Nanobody design against a GIY-YIG nuclease family protein from unclassified Sphingobium

Target, GIY-YIG nuclease family protein: MTDIPIAPDGEPVVYFIGWCGQDVKIGFTRHLAARLTELIKRTGCPQKLLASTPGSFASERSYHARFADDRKHGEWFNWSAGIEAEIARLNGEAAHG

Starting nanobody, numbered sequentially along the chain: QVQLVESGGGSVQAGGSLRLSCAASGYTDGIFVVAWFRQAPGKGDERVAVIFPNDGYTNYADSVKGRFTISQDNAKNTVYLQMNSLKPEDTALYYCASLQITPSYRLRYNWGQGTQVTVSS

The predicted pose of the binder on its target:
Amino acid sequence: MTDIPIAPDGEPVVYFIGWCGQDVKIGFTRHLAARLTELIKRTGCPQKLLASTPGSFASERSYHARFADDRKHGEWFNWSAGIEAEIARLNGEAAHG
Amino acid sequence: QVQLVESGGGSVQAGGSLRLSCAASGYTDGIFVVAWFRQAPGKGDERVAVIFPNDGYTNYADSVKGRFTISQDNAKNTVYLQMNSLKPEDTALYYCASLQITPSYRLRYNWGQGTQVTVSS
């Protein structure tokens, strides 16, 4: 199975969570495992971590502005070529880092 | 690095019971979610039940609530799915999956190959 590098607990990250080819949540957390756990419990849905990267609230707002045309509601976005490319870039950089 | 092996599938008449096992082997530290899924012909995957081993939280699909019970035996690294009052609609390939955080800070998804459950009327 594929695995994704993540920052240690407590370190700030911007994350991309959802189903490939469906909705994507772009959010900020210091506690990624707990956040994913909460999302799975709340939705009952097998949400997947698609990417994560070190970042801040400002980084999250930058992503939200960059992908504004893909916004569905709140922090949820439609899957787009732009979002797909950024997820791939982040996963390629994390593999080298 | 983690292998998940399902067992306990088979054929049973409607109203019957089966108990599935999902045995984990290899490096299992850091597994924090285990789930049972099923795939019936012509349908996408359905999450049937989930367990969070650390706090014992469980959740079930509406279609199986009251009939199926997920449980764990941490000493054996095994998660069970007790299936009671089986219906023909429960016929599917059942497989388990796990979500793991490794010491090297990777989020890892693991899947088993599955075990077939066939319920005849």
């Amino acid at each position: 199975m594929t695995d994704i590098p993540i920052a240690p607990d407590g370190e700030p990250v911007v994350y991309f969570i959802g189903w490939c080819g469906q909705d994507v949540k772009i959010g900020f957390t210091r506690h990624l495992a707990a956040r994913l756990t909460e999302l799975i419990k709340r939705t009952g849905c097998p949400q997947k971590l698609l990417a994560s990267t070190p970042g801040s609230f400002a980084s999250e707002r930058s992503y939200h502005a960059r992908f504004a045309d893909d916004r569905k509601h709140g922090e949820w976005f439609n899957w787009s070529a732009g979002i797909e490319a950024e997820i791939a870039r982040l996963n390629g950089e994390a593999a080298h880092g | 690095q983690v292998q998940l092996v399902e067992s306990g599938g088979g054929s049973v008449q409607a109203g019957g019971s089966l108990r599935l096992s999902c045995a984990a082997s290899g490096y299992t530290d850091g597994i924090f979610v285990v789930a049972w899924f099923r795939q019936a012909p012509g349908k996408g995957d359905e999450r049937v039940a989930v367990i969070f081993p650390n706090d014992g939280y469980t959740n079930y699909a509406d279609s199986v609530k009251g009939r199926f019970t997920i449980s764990q035996d941490n000493a054996k690294n095994t998660v069970y799915l007790q299936m009671n009052s089986l219906k023909p609609e429960d016929t599917a390939l059942y497989y388990c999956a796990s979500l793991q955080i490794t010491p090297s800070y990777r989020l890892r998804y693991n899947w088993g190959q599955g075990t077939q459950v066939t319920v005849s009327s």

Every structure and every effect described below is computed by a structure prediction model, and none has been confirmed by experiment.

1. L99I, in CDR3, gives a positive predicted effect against the template, the best design so far, and is carried forward. In the template, L99 makes only slight contact with the target's helix residue I40. I99 touches I40 just as lightly but also reaches P46 and Q47 in the target's loop, while the binder's F37 gains a contact with the target's W19. A likely reason is that isoleucine's branched shape suits this shallow, mostly greasy spot better.

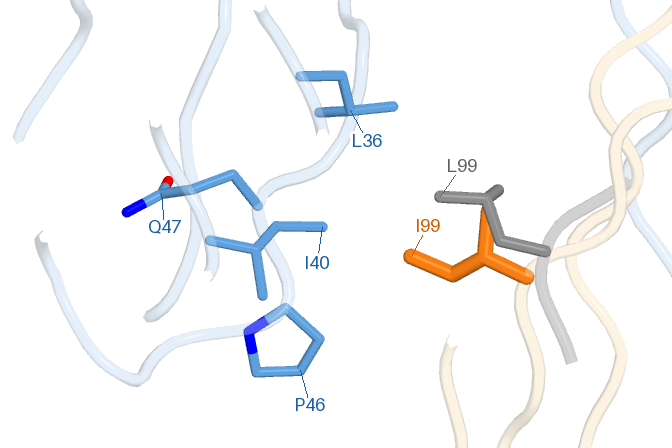
Close-up of L99I with the target's L36, I40, P46 and Q47; the old side chain is gray, the new one orange and the target's residues blue. Throughout, dashed lines are the polar contacts of just the one model drawn; a bond that most other predictions lack is treated as absent in the text.

2. The next variant combines F52N in CDR2 with Y105G, R108E and Y109N in CDR3. It ranks far worse, and the template stands. F52 lies against the target's T37, I40 and K41; Y105 covers I6 and P8; R108 forms a salt bridge with D3; Y109 reaches I4, K48 and the backbone of L49. With all four replaced, the model no longer places the binder with confidence, so there are no new contacts to read. R108E sets a negative charge where a positive one paired with the target's D3, which probably hurts, but the four effects cannot be separated.

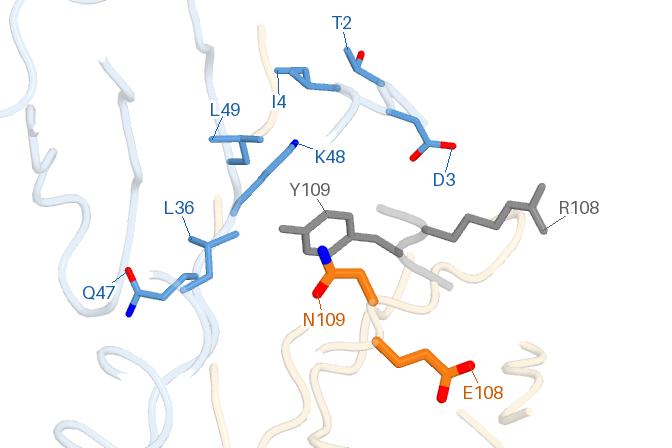
Close-up of R108E and Y109N with the target's T2, D3, I4, L36, Q47, K48 and L49.

3. Y105W, R106L, L107Q and N110G, all in CDR3, are tried together: the predicted effect is strongly negative, and none is kept. In the template, R106 pairs with the target's D3 and rests on P5, L107 sits against L36 and L49, and N110 touches M1. The placement again becomes unreliable. One plausible contributor is L107Q, which puts a polar side chain between two greasy target residues, though R106L also discards a useful charge and the blame cannot be divided.

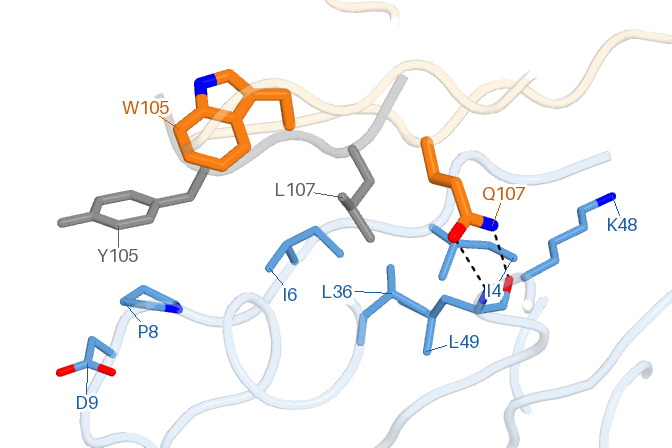
Close-up of Y105W and L107Q with the target's I4, I6, P8, D9, L36, K48 and L49.

4. Y109L is a single CDR3 substitution, and it ranks far worse; Y109 stays. The template's tyrosine lies on the target's I4 and K48, and its side chain hydrogen-bonds to the backbone of L49, while its own backbone bonds to T2. No dependable pose remains with leucine. Leucine has no polar group to replace the side-chain bond to L49, which may explain the loss in this template.

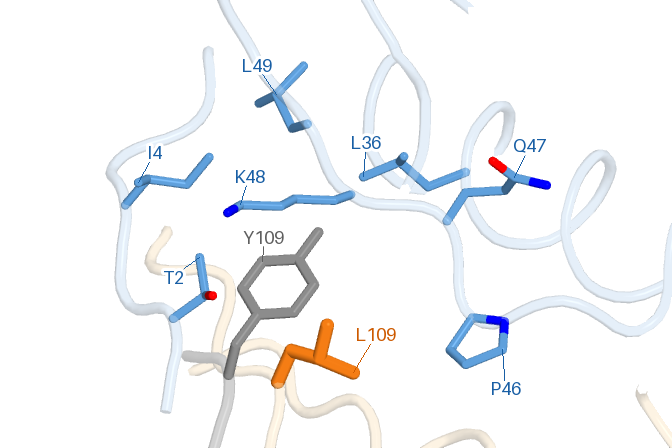
Close-up of Y109L with the target's T2, I4, L36, P46, Q47, K48 and L49.

5. Y105K, also in CDR3, has a neutral predicted effect, and the template keeps its tyrosine. Y105 covers the target's I6 and P8 and bonds to I6 through its backbone. K105 gives up the side-chain contacts but keeps that backbone bond, and the neighboring R106 gains a side-chain hydrogen bond to the backbone of D3. The aromatic ring therefore seems dispensable here, perhaps because the backbone bond survives without it.

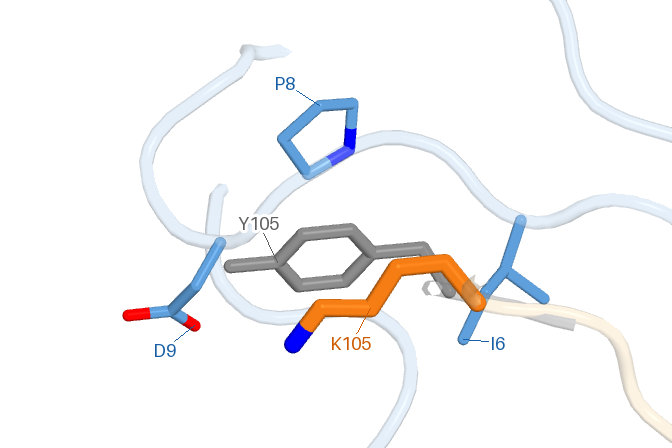
Close-up of Y105K with the target's I6, P8 and D9.

6. F52P and Y57M in CDR2 join Y105N and L107I in CDR3. The variant ranks far worse and is dropped. F52 and Y57 both lie on the target's helix, with Y57 touching K41 and hydrogen-bonding to its backbone; L107 fills the space by L36 and L49. The pose is lost. Removing two aromatic side chains from the helix at once is a reasonable suspect, but the variant does not isolate any one substitution.

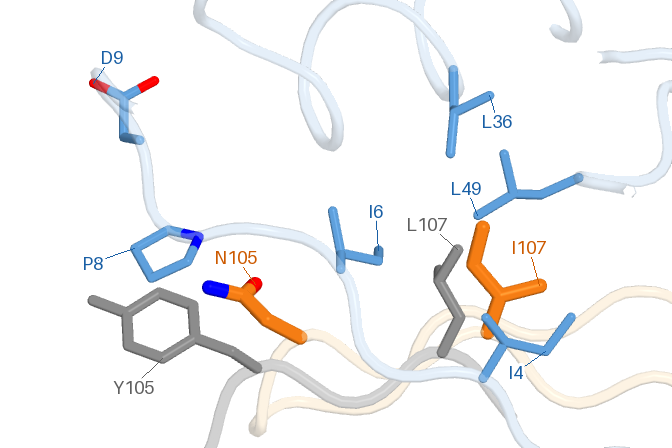
Close-up of Y105N and L107I with the target's I4, I6, P8, D9, L36 and L49.

7. R106Y, in CDR3, ranks worse, though the drop is not among the large ones, and R106 is retained. The arginine forms a salt bridge with the target's D3 and lies against P5. Y106 still touches D3 and P5 and adds I4, so contact is not what goes missing. The charge is: tyrosine cannot form the salt bridge, and that probably accounts for the drop.

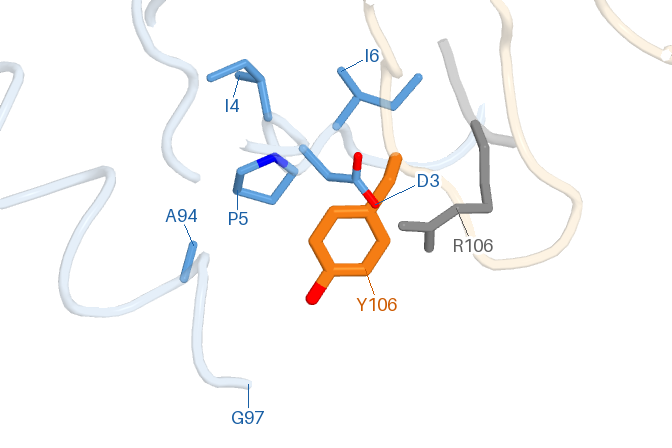
Close-up of R106Y with the target's D3, I4, P5, I6, A94 and G97.

8. F32P in CDR1 is combined with L107F, R108Y and N110Y in CDR3, with a strongly negative predicted effect; the template is unchanged. F32 only grazes the target's L36 and T37, whereas L107 and R108 make firmer contacts, the latter with D3. Again the binder has no trustworthy placement. Losing the positive charge of R108 opposite D3 is a likely part of the problem, but not one this variant can prove.

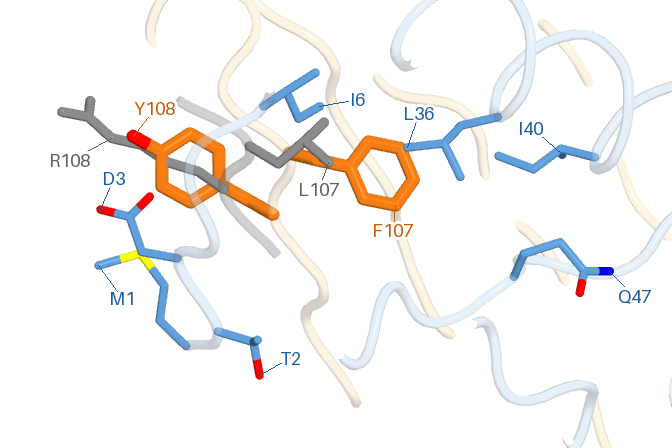
Close-up of L107F and R108Y with the target's M1, T2, D3, I6, L36, I40 and Q47.

9. F52R, alone in CDR2, ranks far worse, so F52 remains. The phenylalanine rests on the target's T37, I40 and K41. Arginine brings a positive charge close to the positive K41, and repulsion is the simplest explanation for a pose that no longer holds.

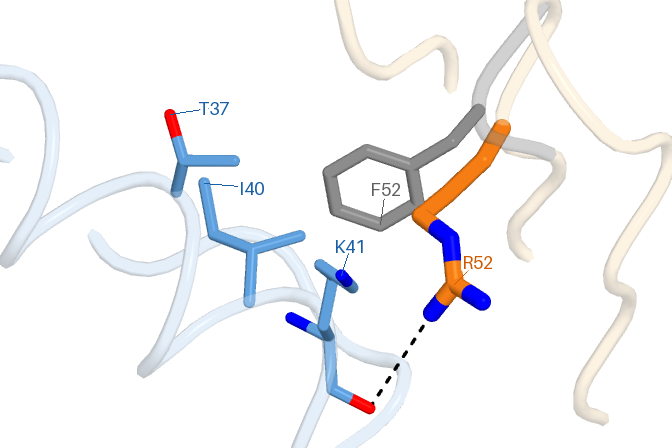
Close-up of F52R with the target's T37, I40 and K41.

10. F32I, in CDR1, has a positive predicted effect and joins the template. Where F32 merely brushes the target's L36 and T37, I32 settles against T37. Elsewhere, I99 now rests on P46, Q1 reaches M1, and R106 hydrogen-bonds to the backbone of D3, while A35 and R47 lose contact with P46. The smaller side chain may simply fit better beside the helix.

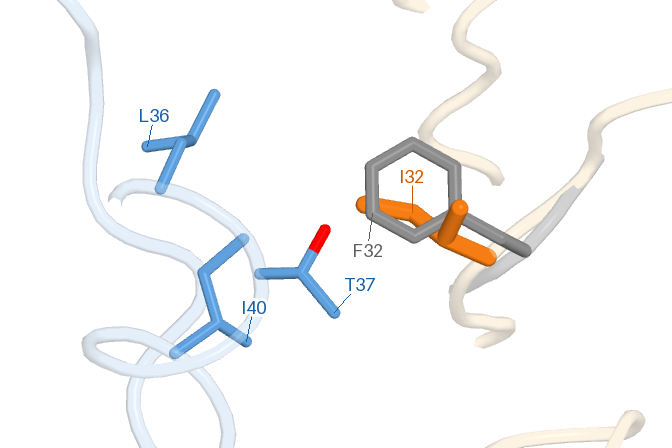
Close-up of F32I with the target's L36, T37 and I40.

11. F52V in CDR2 and L107Y in CDR3 come together and rank better; both are carried forward. V52 keeps contact with the target's T37 and K41 but gives up I40. Y107 keeps its backbone bond to I4 and its contacts with L36 and L49, gives up I6, and adds T2 and a side-chain hydrogen bond to the backbone of L49. That extra bond, possible because tyrosine carries a hydroxyl, is a plausible source of the gain, although the pair is not tested separately.

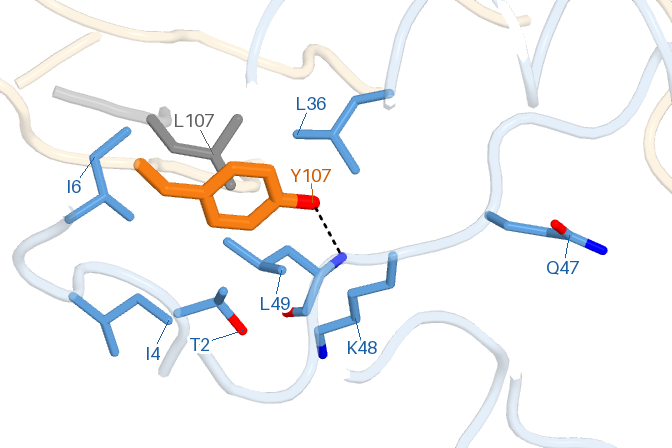
Close-up of L107Y with the target's T2, I4, I6, L36, Q47, K48 and L49.

12. D55T, in CDR2, ranks far worse, and the aspartate stays. D55 makes one contact, a salt bridge with the target's K41. Threonine is uncharged and cannot replace it, which probably matters greatly, since the model can no longer settle on a pose.

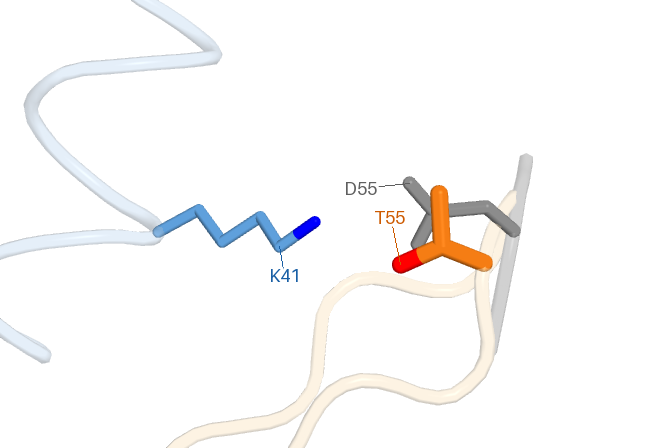
Close-up of D55T with the target's K41.

13. I99L restores the original leucine in CDR3, and the predicted effect is negative; I99 is kept. I99 rests on the target's P46, while L99 only skims I40 and Q47. R47 gains a contact with G44, without rescuing the ranking. This agrees with the first variant: the branched side chain seems to suit the spot by P46 better.

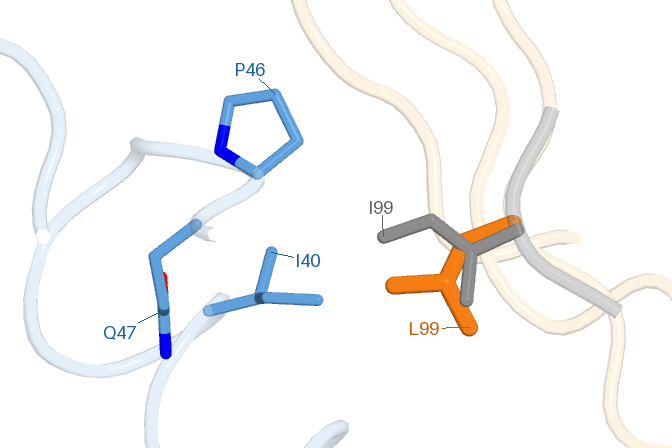
Close-up of I99L with the target's I40, P46 and Q47.

14. V33A and V34I in CDR1 are joined by Y105S and Y109L in CDR3. The variant ranks better, and all four enter the template. A33 touches the target's I40 more lightly than V33 did, and residue 34 has no steady target contact either way. S105 gives up P8 but keeps I6 and the backbone bond to it; L109 keeps K48 and the backbone bond to T2. Y109L ranked far worse earlier, but here Y107 already bonds to the backbone of L49, which may be why leucine is now tolerated. The gain belongs to the group, and the contacts do not show its source.

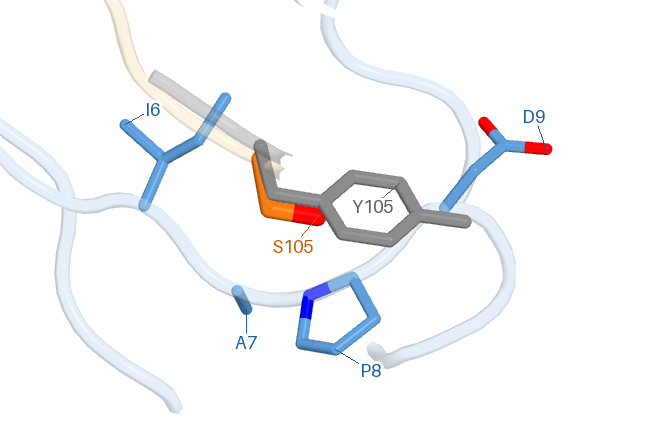
Close-up of Y105S with the target's I6, A7, P8 and D9.

15. I99P, in CDR3, ranks far worse and is rejected. P99 still touches the target's P46 and even adds I40, yet S105 loses its side-chain contact with I6 and Y107 loses T2. Proline's rigid backbone may disturb the rest of the loop.

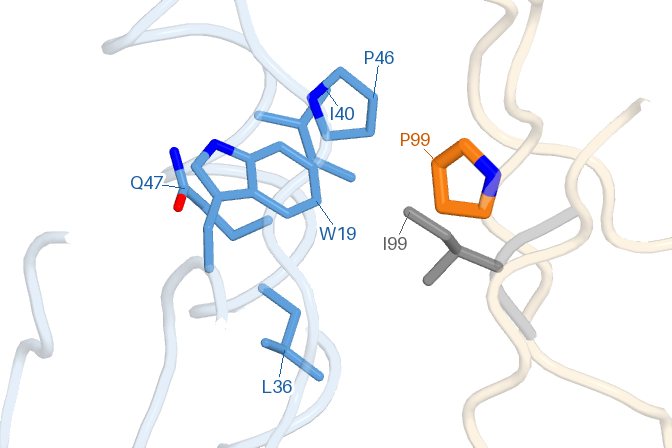
Close-up of I99P with the target's W19, L36, I40, P46 and Q47.

16. I32W, in CDR1, has a strongly negative predicted effect, and I32 stays. Isoleucine rests on the target's A33 and T37; tryptophan keeps T37, trades A33 for I40, and leaves Y107 with an added side-chain bond to the backbone of Q47. The contacts alone do not explain so large a drop, though tryptophan's bulk may be too much here.

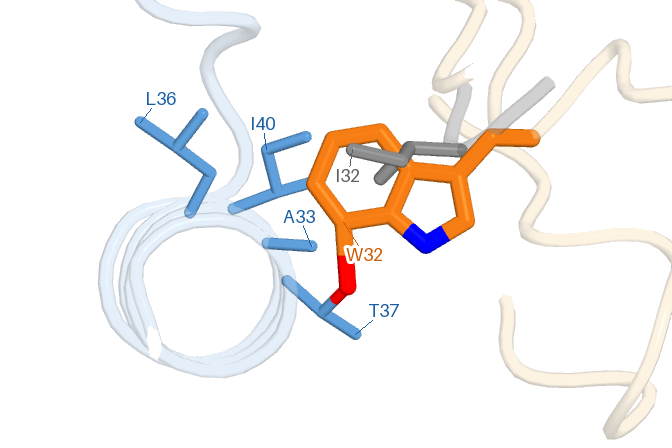
Close-up of I32W with the target's A33, L36, T37 and I40.

The variant from paragraph 14 is the overall best and ranks far better than the starting nanobody, with a confidently predicted interface: QVQLVESGGGSVQAGGSLRLSCAASGYTDGIIAIAWFRQAPGKGDERVAVIVPNDGYTNYADSVKGRFTISQDNAKNTVYLQMNSLKPEDTALYYCASIQITPSSRYRLNWGQGTQVTVSS

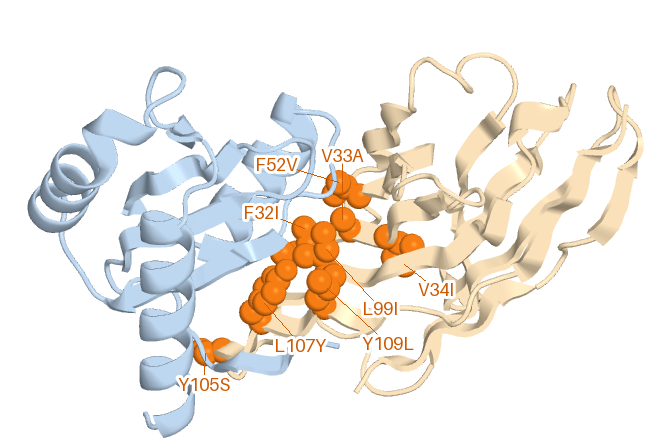
The whole final complex, with the target in pale blue, the binder in pale orange and the side chains that differ from the start as orange spheres.

For this target, the predictions favor matching charge at its two ends. D55 should stay acidic to pair with the target's K41, and R106 should stay basic to pair with D3. R108 makes the same pairing, though its replacements were tried only in groups. Position 52 should avoid a positive charge near K41; valine is accepted there, but only alongside L107Y.

Between those ends, the predictions favor compact, greasy side chains. Isoleucine is the best residue tried at 99, beside P46, ahead of leucine and well ahead of proline. It also leads at 32, beside T37, where phenylalanine ranks lower and tryptophan far lower.

Along the target's edge strand, tyrosine at 107 looks valuable for combining greasy contact with a bond to the backbone of L49, with the doubt that it arrived paired. Position 105 appears tolerant as long as its backbone bond to I6 holds: lysine is neutral, and serine sits in the best design. Position 109 depends on context, since leucine fails while 107 is leucine but is accepted, within a group, once 107 is tyrosine. It is therefore worth retesting a rejected substitution after its neighbors change.